Student: The target is a DUF6634 family protein from Thioclava: MAETRGVFEIVSFEDWIISLSTSTPSIEDLADAPLLQRWCPIKESGVPFVFGQVSGHPHLREGARIRTSPLMNMQPAKGWTRSCNRFYKLGERDDGFLAELRKDGRLAPSAHRLDPFY

The starting antibody Fv, numbered sequentially along each chain, is: VH: EVQLVESGGGLVQPGGSLRLSCAASGFISKYVLENWVRQAPGKGLEWVSYIIGIDGTIYYADSVKGRFTISRDNAKNSLYLQMNSLRAEDTAVYYCARTPYRSFFVDFVDDDDYWGQGTLVTVSS VL: DIVMTQSPLSLPVTPGEPASISCRSSQSLKDFFGLLLLDWYLQKPGQSPQLLIYLAALLDSGVPDRFSGSGSGTDFTLKISRVEAEDVGVYYCMQSLKPYTFGQGTRLEIK

A model of the two together, with the target as the first chain:
């Protein structure tokens, strides 16, 4: 069930849904994908993204804390997600990391944890 | 740890030229903006120019377009500002800065800004 | 160009009191996904600028939680719940939507 109010917060709700359903990685895509450890999905103003520590990213240092670009598809049970930019492999989820970021004031007041899609 | 050190400031006459350098140490992601920001004595901050790290796109403030050229040398991990046709109003401390690129189509790096200590440029007769 | 206007330009405060600084942009700083591309910087006397708050409300690393930011499309506020002596300096808002523009600065002084 879609919990998003303000459907116009995304490209279009229909286009967003279509995009999520068509973004599936090949075996090669996943082999090359960076890994997010200590990840936590969050939502801000209706937009989903993942916070985590990354390894194997082509442009970022090892262990960098990142917030992905908006998520197009998220399959936690299959161990991956797709941002606007790329696929990510998902390591171990860590809601304590999110709590750490809240304590440090690094999350906007409107940001909140997004439950796994599956 | 990232450190930025500016150099090349000094006294120059109006109409003259000067080249500023900013040497960076440590790992720098491509998801940054490489900036020059200036501050005239007793005045506020004024953004001058930046290069977008991931694609090399350059922007300038209107006040310096056509006179200043920003560039970088990736092998030397250095940022430059070539300043030509200098005017008295260009007198300022010039800072280099690396700031996170926060476009919604690229991944955000949750890192701090990095700023140099500044180098003084004085344009005076 | 996006014009950034700060208020007040000078802010004397007694230690331990709250402080509030306003910043208004000439156009919305909300991007396609609703993120507010507004940052706050502090320049302490004799130092380089340092980032305090990004995306209107997120604290930079190591910034004390007495600082907070809020805002909507064109109106933004930085608050300090209890001003300390180390908070003295000039506060700048900066828009990062097109490319960068700083506000004029607000000089915070202890009285």
């Amino acid at each position: 069930m879609a919990e998003t109010r303000g459907v116009f917060e995304i490209v279009s709700f229909e286009d967003w849904i279509i995009s999520l359903s068509t973004s599936t990685p090949s075996i090669e895509d996943l082999a090359d994908a960076p890994l997010l450890q200590r990840w936590c999905p969050i939502k801000e103003s209706g937009v989903p993204f993942v916070f985590g520590q990354v390894s194997g990213h082509p442009h970022l240092r090892e262990g960098a804390r990142i917030r992905t670009s908006p998520l197009m598809n998220m399959q936690p049970a299959k161990g991956w997600t797709r941002s606007c930019n790329r696929f990510y492999k998902l390591g171990e989820r860590d809601d304590g990391f999110l709590a750490e970021l809240r304590k440090d004031g690094r999350l906007a007041p409107s940001a909140h944890r997004l439950d796994p899609f599956y | 740890e990232v450190q930025l050190v500016e150099s090349g400031g000094g006294l120059v006459q109006p109409g003259g030229s000067l080249r500023l350098s900013c040497a960076a140490s440590g790992f720098i992601s491509k998801y940054v903006l490489e900036n020059w920001v200036r501050q005239a004595p007793g005045k506020g901050l004024e953004w001058v120019s930046y290069i977008i790290g991931i694609d090399g796109t350059i922007y300038y403030a209107d006040s310096v377009k056509g006179r200043f050229t920003i560039s970088r040398d990736n092998a030397k991990n250095s940022l430059y500002l070539q300043m030509n046709s200098l005017r008295a109003e260009d007198t300022a401390v010039y800072y280099c800065a690396r700031t996170p690129y926060r476009s919604f189509f690229v991944d955000f790096v949750d890192d701090d800004d990095y700023w140099g200590q500044g180098t003084l440029v004085t344009v005076s007769s | 160009d996006i014009v950034m206007t700060q208020s007040p330009l000078s802010l004397p405060v007694t230690p331990g009191e709250p402080a509030s600084i306003s910043c208004r942009s000439s156009q919305s700083l909300k991007d396609f996904f609703g993120l507010l591309l507004l940052d706050w910087y502090l320049q302490k006397p004799g130092q380089s600028p340092q980032l305090l708050i990004y995306l209107a409300a997120l604290l930079d690393s190591g910034v004390p939680d007495r600082f907070s930011g809020s805002g909507s499309g064109t109106d933004f506020t930085l608050k300090i719940s209890r001003v300390e002596a180390e908070d003295v300096g000039v506060y700048y808002c900066m828009q990062s939507l097109k490319p960068y523009t700083f506000g004029q600065g607000t000089r915070l002084e202890i009285k």

Tutor: Every structure and every change in binding here is a computed prediction, with no measurement to confirm it.

Student: The first round changes V to I at VH position 106 in CDR-H3 and A to S at VL position 57 in CDR-L2. What happens to complex formation?

Tutor: The starting design has no reliable pose, so what these residues touch is unknown. Complex formation is predicted to be about the same. The variant cannot be placed reliably either, and the start remains the working design.

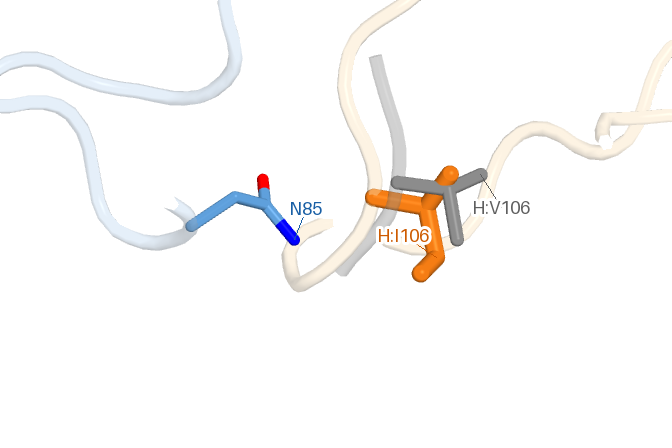
V to I at VH position 106 is shown with target N85, with the old side chain gray, the new one orange and the target blue. In every panel, a dashed line is a polar contact in that particular model; the text follows the consensus of the predictions, so the two can differ.

Student: In VL, take F to V at position 33 and L to W at 35 in CDR-L1, with L to P at 55 and L to R at 59 in CDR-L2. Is that a stronger or weaker candidate?

Tutor: Neither; it seems equivalent in the predictions and is not kept. The pose stays uncertain.

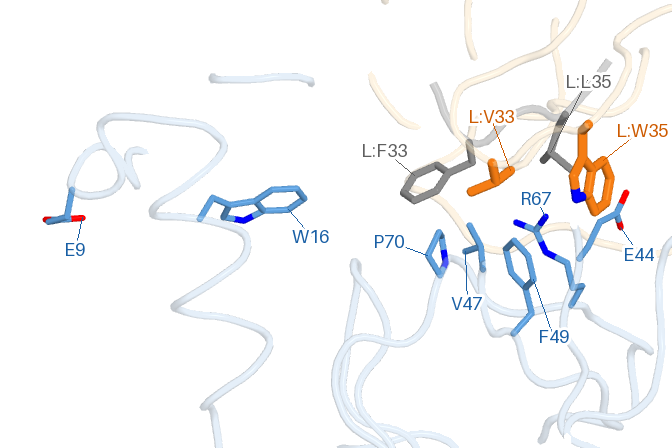
F to V at VL position 33 and L to W at 35 appear with target residues including W16, V47, F49 and P70.

Student: With S to Y at VH position 29 in CDR-H1 and D to E at VL position 60 in CDR-L2, would the complex be more or less stable?

Tutor: Less stable, by prediction, so both are dropped. Each side chain grows, but without a dependable pose I cannot blame crowding.

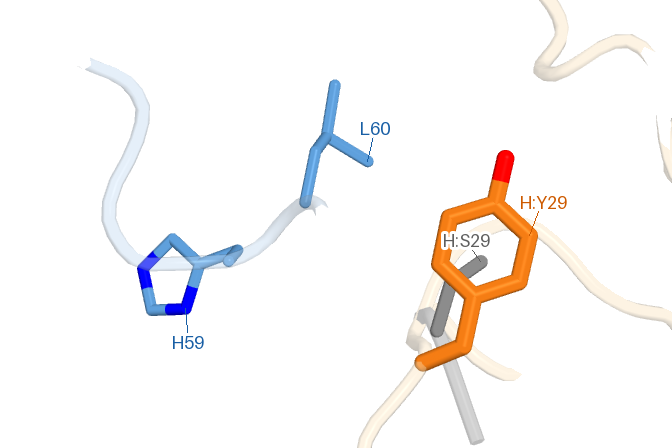
S to Y at VH position 29 is shown with target H59 and L60, with the old binder laid onto the new pose.

Student: How is the favourability of binding affected by F to Y at VL position 33 and L to I at VL position 55?

Tutor: It is predicted to go down, and neither is kept. An added hydroxyl and a shifted branch are modest changes, and there are no trustworthy contacts to explain the loss.

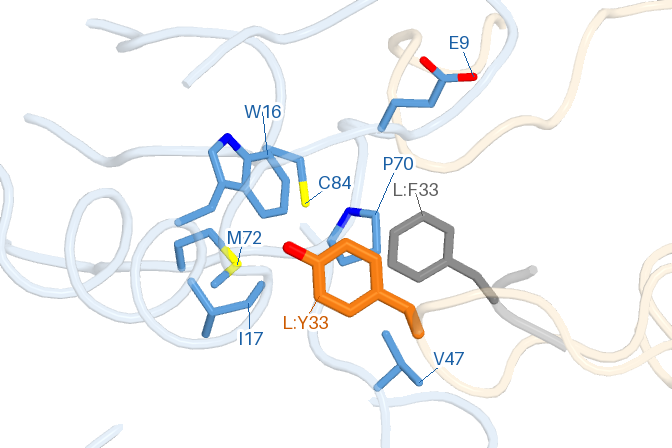
F to Y at VL position 33 appears with target residues including W16, I17, V47 and P70.

Student: Do D to G at VH position 107 and D to V at VH position 110, both in CDR-H3, strengthen or weaken binding?

Tutor: They are predicted to weaken it, so both aspartates stay. Their negative charge may be useful, though the unresolved pose leaves that a guess.

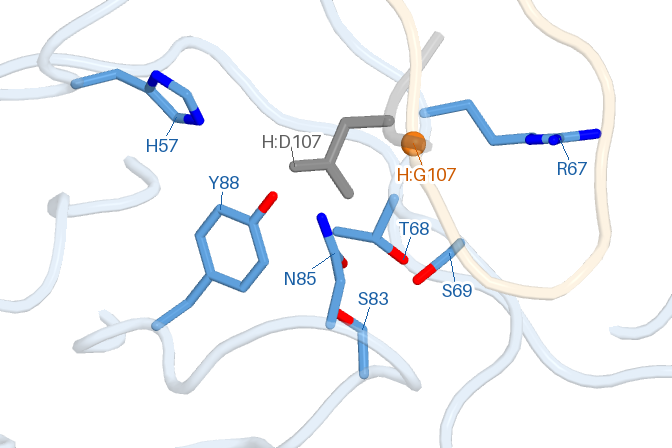
D to G at VH position 107 is shown with target residues including H57, T68, S69 and Y88.

Student: What do L to V at VL position 35 and D to R at VL position 60 do to complex formation?

Tutor: They are predicted to leave it essentially unaffected, despite the charge reversal. No clear pose emerges, and the working design stands.

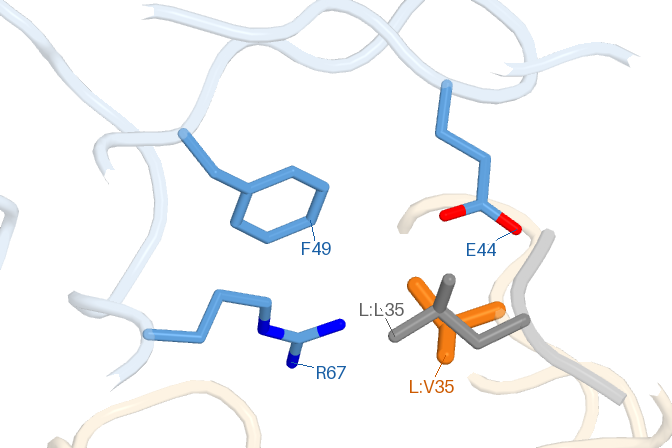
L to V at VL position 35 appears with target E44, F49 and R67.

Student: Suppose VH takes Y to W at position 31 in CDR-H1 and D to A at 107, while VL takes F to G at 33 and L to W at 59. Stronger or weaker?

Tutor: Weaker, the prediction suggests, so none carries forward. With the contacts unknown, no single mutation can take the blame.

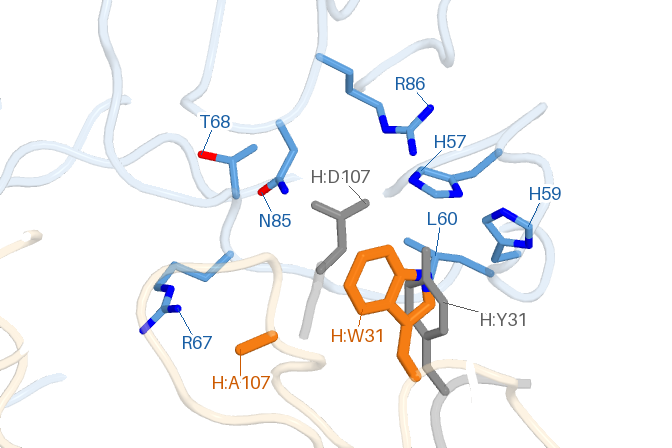
Y to W at VH position 31 and D to A at 107 are shown with target residues including H57, H59 and R86.

Student: Would F to R at VH position 108 in CDR-H3, with G to H at VL position 34 in CDR-L1, make the complex more or less stable?

Tutor: About equally stable, as modelled. The binder's placement remains doubtful, and the pair is set aside.

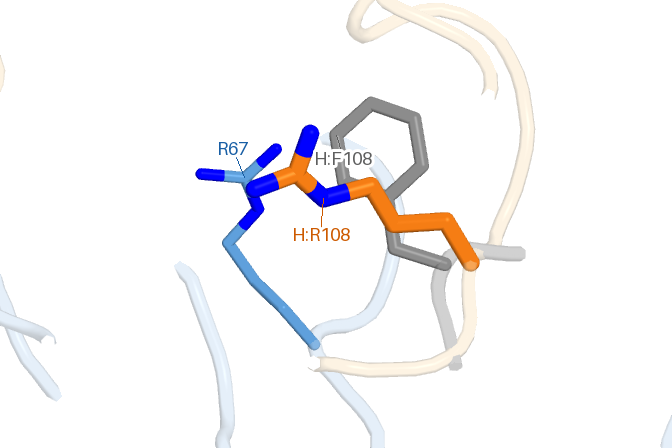
F to R at VH position 108 appears with target R67.

Student: How does favourability respond when VL takes F to Y at position 32, F to L at 33, Y to L at framework position 54 and D to E at 60?

Tutor: Its computed value goes down, so the start is still the working design. Both variants with glutamate at VL 60 fare worse, but neither isolates it or offers reliable contacts.

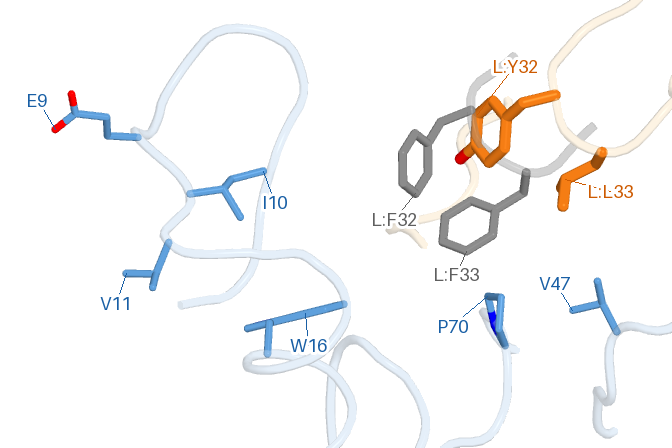
F to L at VL position 33 and F to Y at 32 are shown with target residues including W16, V47 and P70.

Student: Do V to L at VH position 106 and L to R at VL position 59 strengthen or weaken binding?

Tutor: Neither old residue has known contacts. The pair is predicted to strengthen binding greatly, giving a new working design with a well-defined pose. VL R59 hydrogen bonds to the backbone of target K103, and its own backbone bonds to target R106 and the backbone of target G105. VH L106 only grazes target R67, S69 and N85.

Target K103 lies at a helix end, where exposed carbonyls could suit arginine. Yet the same arginine brings no gain alongside three other VL mutations in round two, so its effect may depend on its company. Neither mutation earns sole credit.

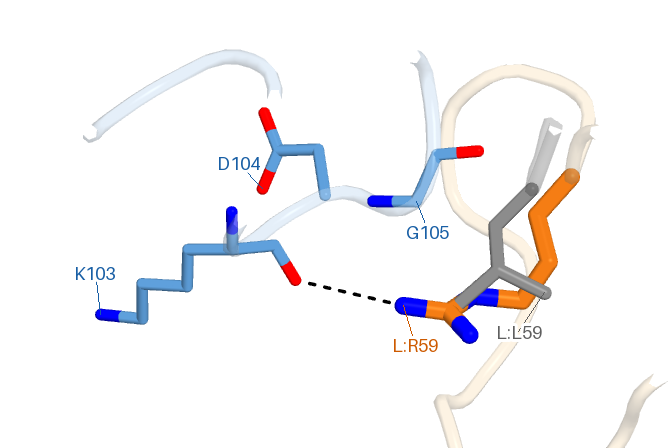
L to R at VL position 59 appears with target K103, D104 and G105.

Student: In VH, take F to W at position 27, Y to L at 31, F to H at 105 and F to A at 108. What happens to complex formation?

Tutor: In CDR-H1, F27 rests against target L60 and R61, while Y31 lies against target H57, H59 and L60 and hydrogen bonds to target R86. In CDR-H3, F105 nestles against target F13, W16 and C84, its backbone bonding to target N85. VH F108 lies along target R67, and their backbones share a hydrogen bond.

Complex formation is predicted to be strongly disfavoured, and the mutations are discarded. The pose becomes uncertain again. Probably at least one of these aromatics supplies a shape or nonpolar surface that its replacement cannot.

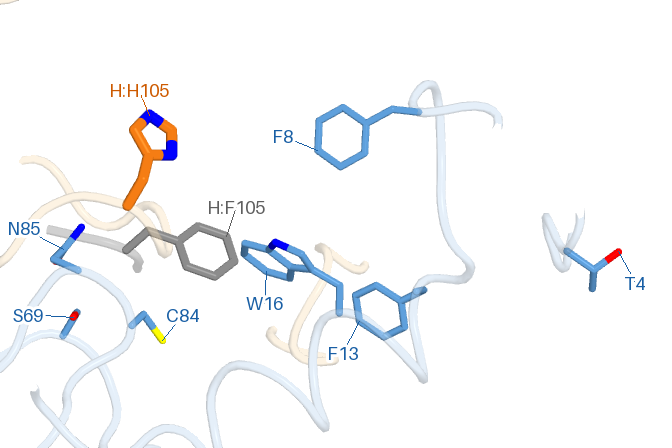
F to H at VH position 105 is shown with target residues including F13, W16, C84 and N85.

Student: Is a variant with S to D at VH position 29 and L to V at VL position 29 a stronger or weaker candidate?

Tutor: VH S29 touches target L60, while VL L29, in CDR-L1, has no lasting target contact. The variant seems stronger in the predictions and becomes the working design. VH D29 sits against target L60 and R61, forming a salt bridge with that arginine and a hydrogen bond to its backbone. VL V29 has no steady contact either, and VL R59 loses its backbone bond to target R106. The new charge pair is the likeliest cause, though it is not tested alone.

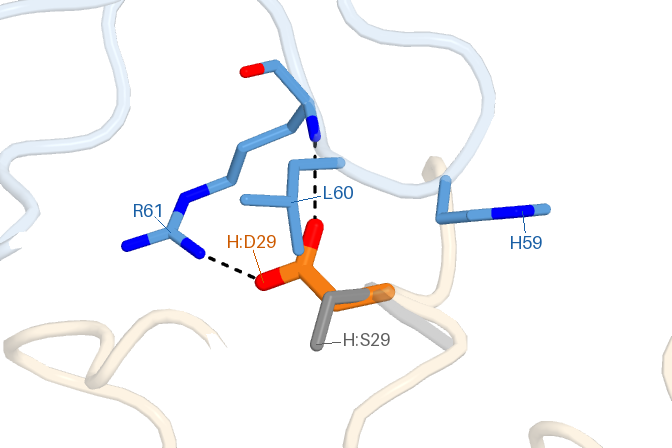
S to D at VH position 29 appears with target H59, L60 and R61.

Student: VH now takes K to L at position 30, G to I at 53 and S to D at 103, one in each CDR, and VL takes A to S at 57. More or less stable?

Tutor: VH K30 leans on target H59, with a hydrogen bond between their backbones. VH G53 and S103 have no persistent target contacts, and VL A57 brushes target G105. The complex is predicted to be more stable, and all four join the working design.

VH L30 keeps the lysine's contacts, VH I53 and D103 gain none, and VL S57 brushes target G105 and P109. Nearby, VH Y31 gains a hydrogen bond to target H59, while VH F27 loses its packing with target L60. The loops may settle differently, but the contacts do not clearly explain the gain.

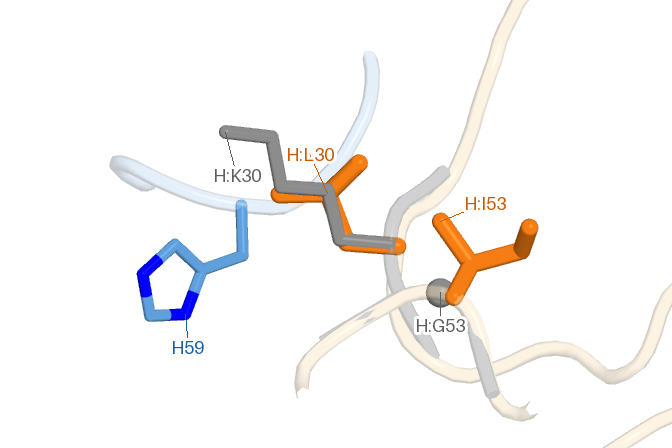
K to L at VH position 30 and G to I at 53 are shown with target H59.

Student: How is favourability affected by L to H at VH position 30 and F to M at VH position 104?

Tutor: VH L30 holds target H59 as before, and F104, in CDR-H3, covers target V47, F49 and P70. Predicted favourability goes down, so the working design stands.

VH H30 keeps its contacts and adds a hydrogen bond to target H59, but VH Y31 loses its own. VH M104 merely skims target S69 and P70, and VH D107 loses its packing with target T68 and its bond to the backbone of target S69. VL F32, F33 and Y54 pick up target F13, P70 and R106 respectively, apparently without compensating. Methionine plausibly fills the hydrophobic patch less well than a flat ring, though the histidine may also cost something.

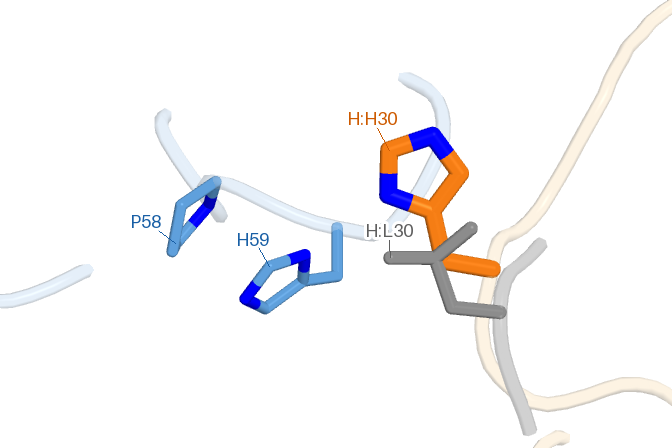
L to H at VH position 30 appears with target P58 and H59.

Student: Consider D to S at VH positions 29 and 103, F to Y at VH 108, and Y to R at VL 100 in CDR-L3. Does binding strengthen or weaken?

Tutor: VH D29 has its salt bridge to target R61, VH F108 lies along target R67, and the other two have no regular target partner. Binding is predicted to weaken sharply, and nothing is kept.

VH S29 only brushes target H59 and L60, VH Y108 preserves the phenylalanine's contacts, and VH S103 and VL R100 find no steady partner. VH Y31 loses its bond to target H59 and VH D107 its packing with target T68, while VL Y54 gains target R106. Losing the salt bridge probably matters, but the other mutations may contribute to so large a drop.

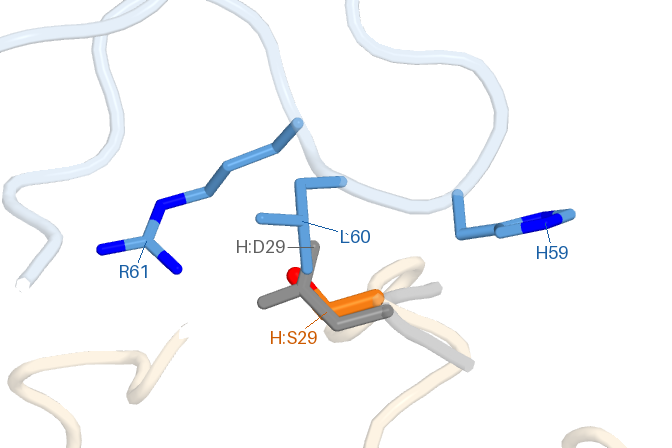
D to S at VH position 29 is shown with target H59, L60 and R61.

Student: Which design is best overall?

Tutor: The working design from round thirteen, which also carries the mutations of rounds ten and twelve. It has a confidently modelled interface and is predicted to bind far better than the start: VH: EVQLVESGGGLVQPGGSLRLSCAASGFIDLYVLENWVRQAPGKGLEWVSYIIIIDGTIYYADSVKGRFTISRDNAKNSLYLQMNSLRAEDTAVYYCARTPYRDFFLDFVDDDDYWGQGTLVTVSS VL: DIVMTQSPLSLPVTPGEPASISCRSSQSVKDFFGLLLLDWYLQKPGQSPQLLIYLASLRDSGVPDRFSGSGSGTDFTLKISRVEAEDVGVYYCMQSLKPYTFGQGTRLEIK

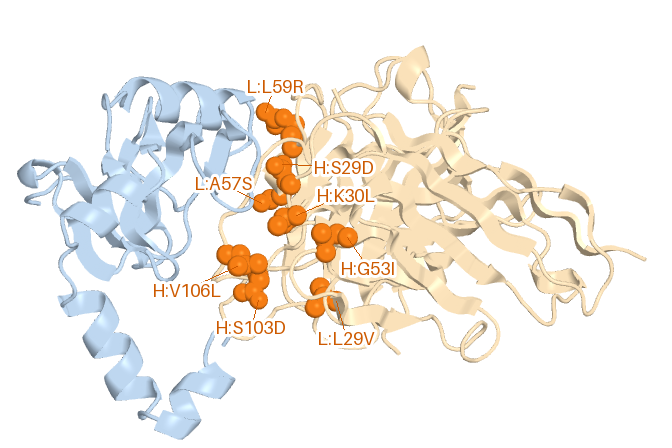
The whole final complex shows the target in pale blue, the binder in pale orange and the side chains that differ from the start as orange spheres.

Student: So what does this target want from a binder?

Tutor: The predictions favour acidic side chains facing its arginines. VH D29, D107 and D110 pair with target R61, R86 and R106 respectively, and VH D107 also hydrogen bonds to target H57 and Y88. They favour aromatics too: VH F104 on target V47, F49 and P70, VH F105 on target C84, VH Y31 on target H57, H59 and L60, and VH F27 and F108 along target R61 and R67.

Backbone hydrogen bonds tie VH 30, 108 and 110 to target H59, R67 and R65, so loop shape probably matters as well. In VL, L58 rests on target R106 and L107, and R59, favoured together with leucine at VH 106, engages the target backbone from K103 to G105.

The predictions argue against removing those aspartates or replacing the aromatics wholesale, although every such lesson comes from mutations made in groups.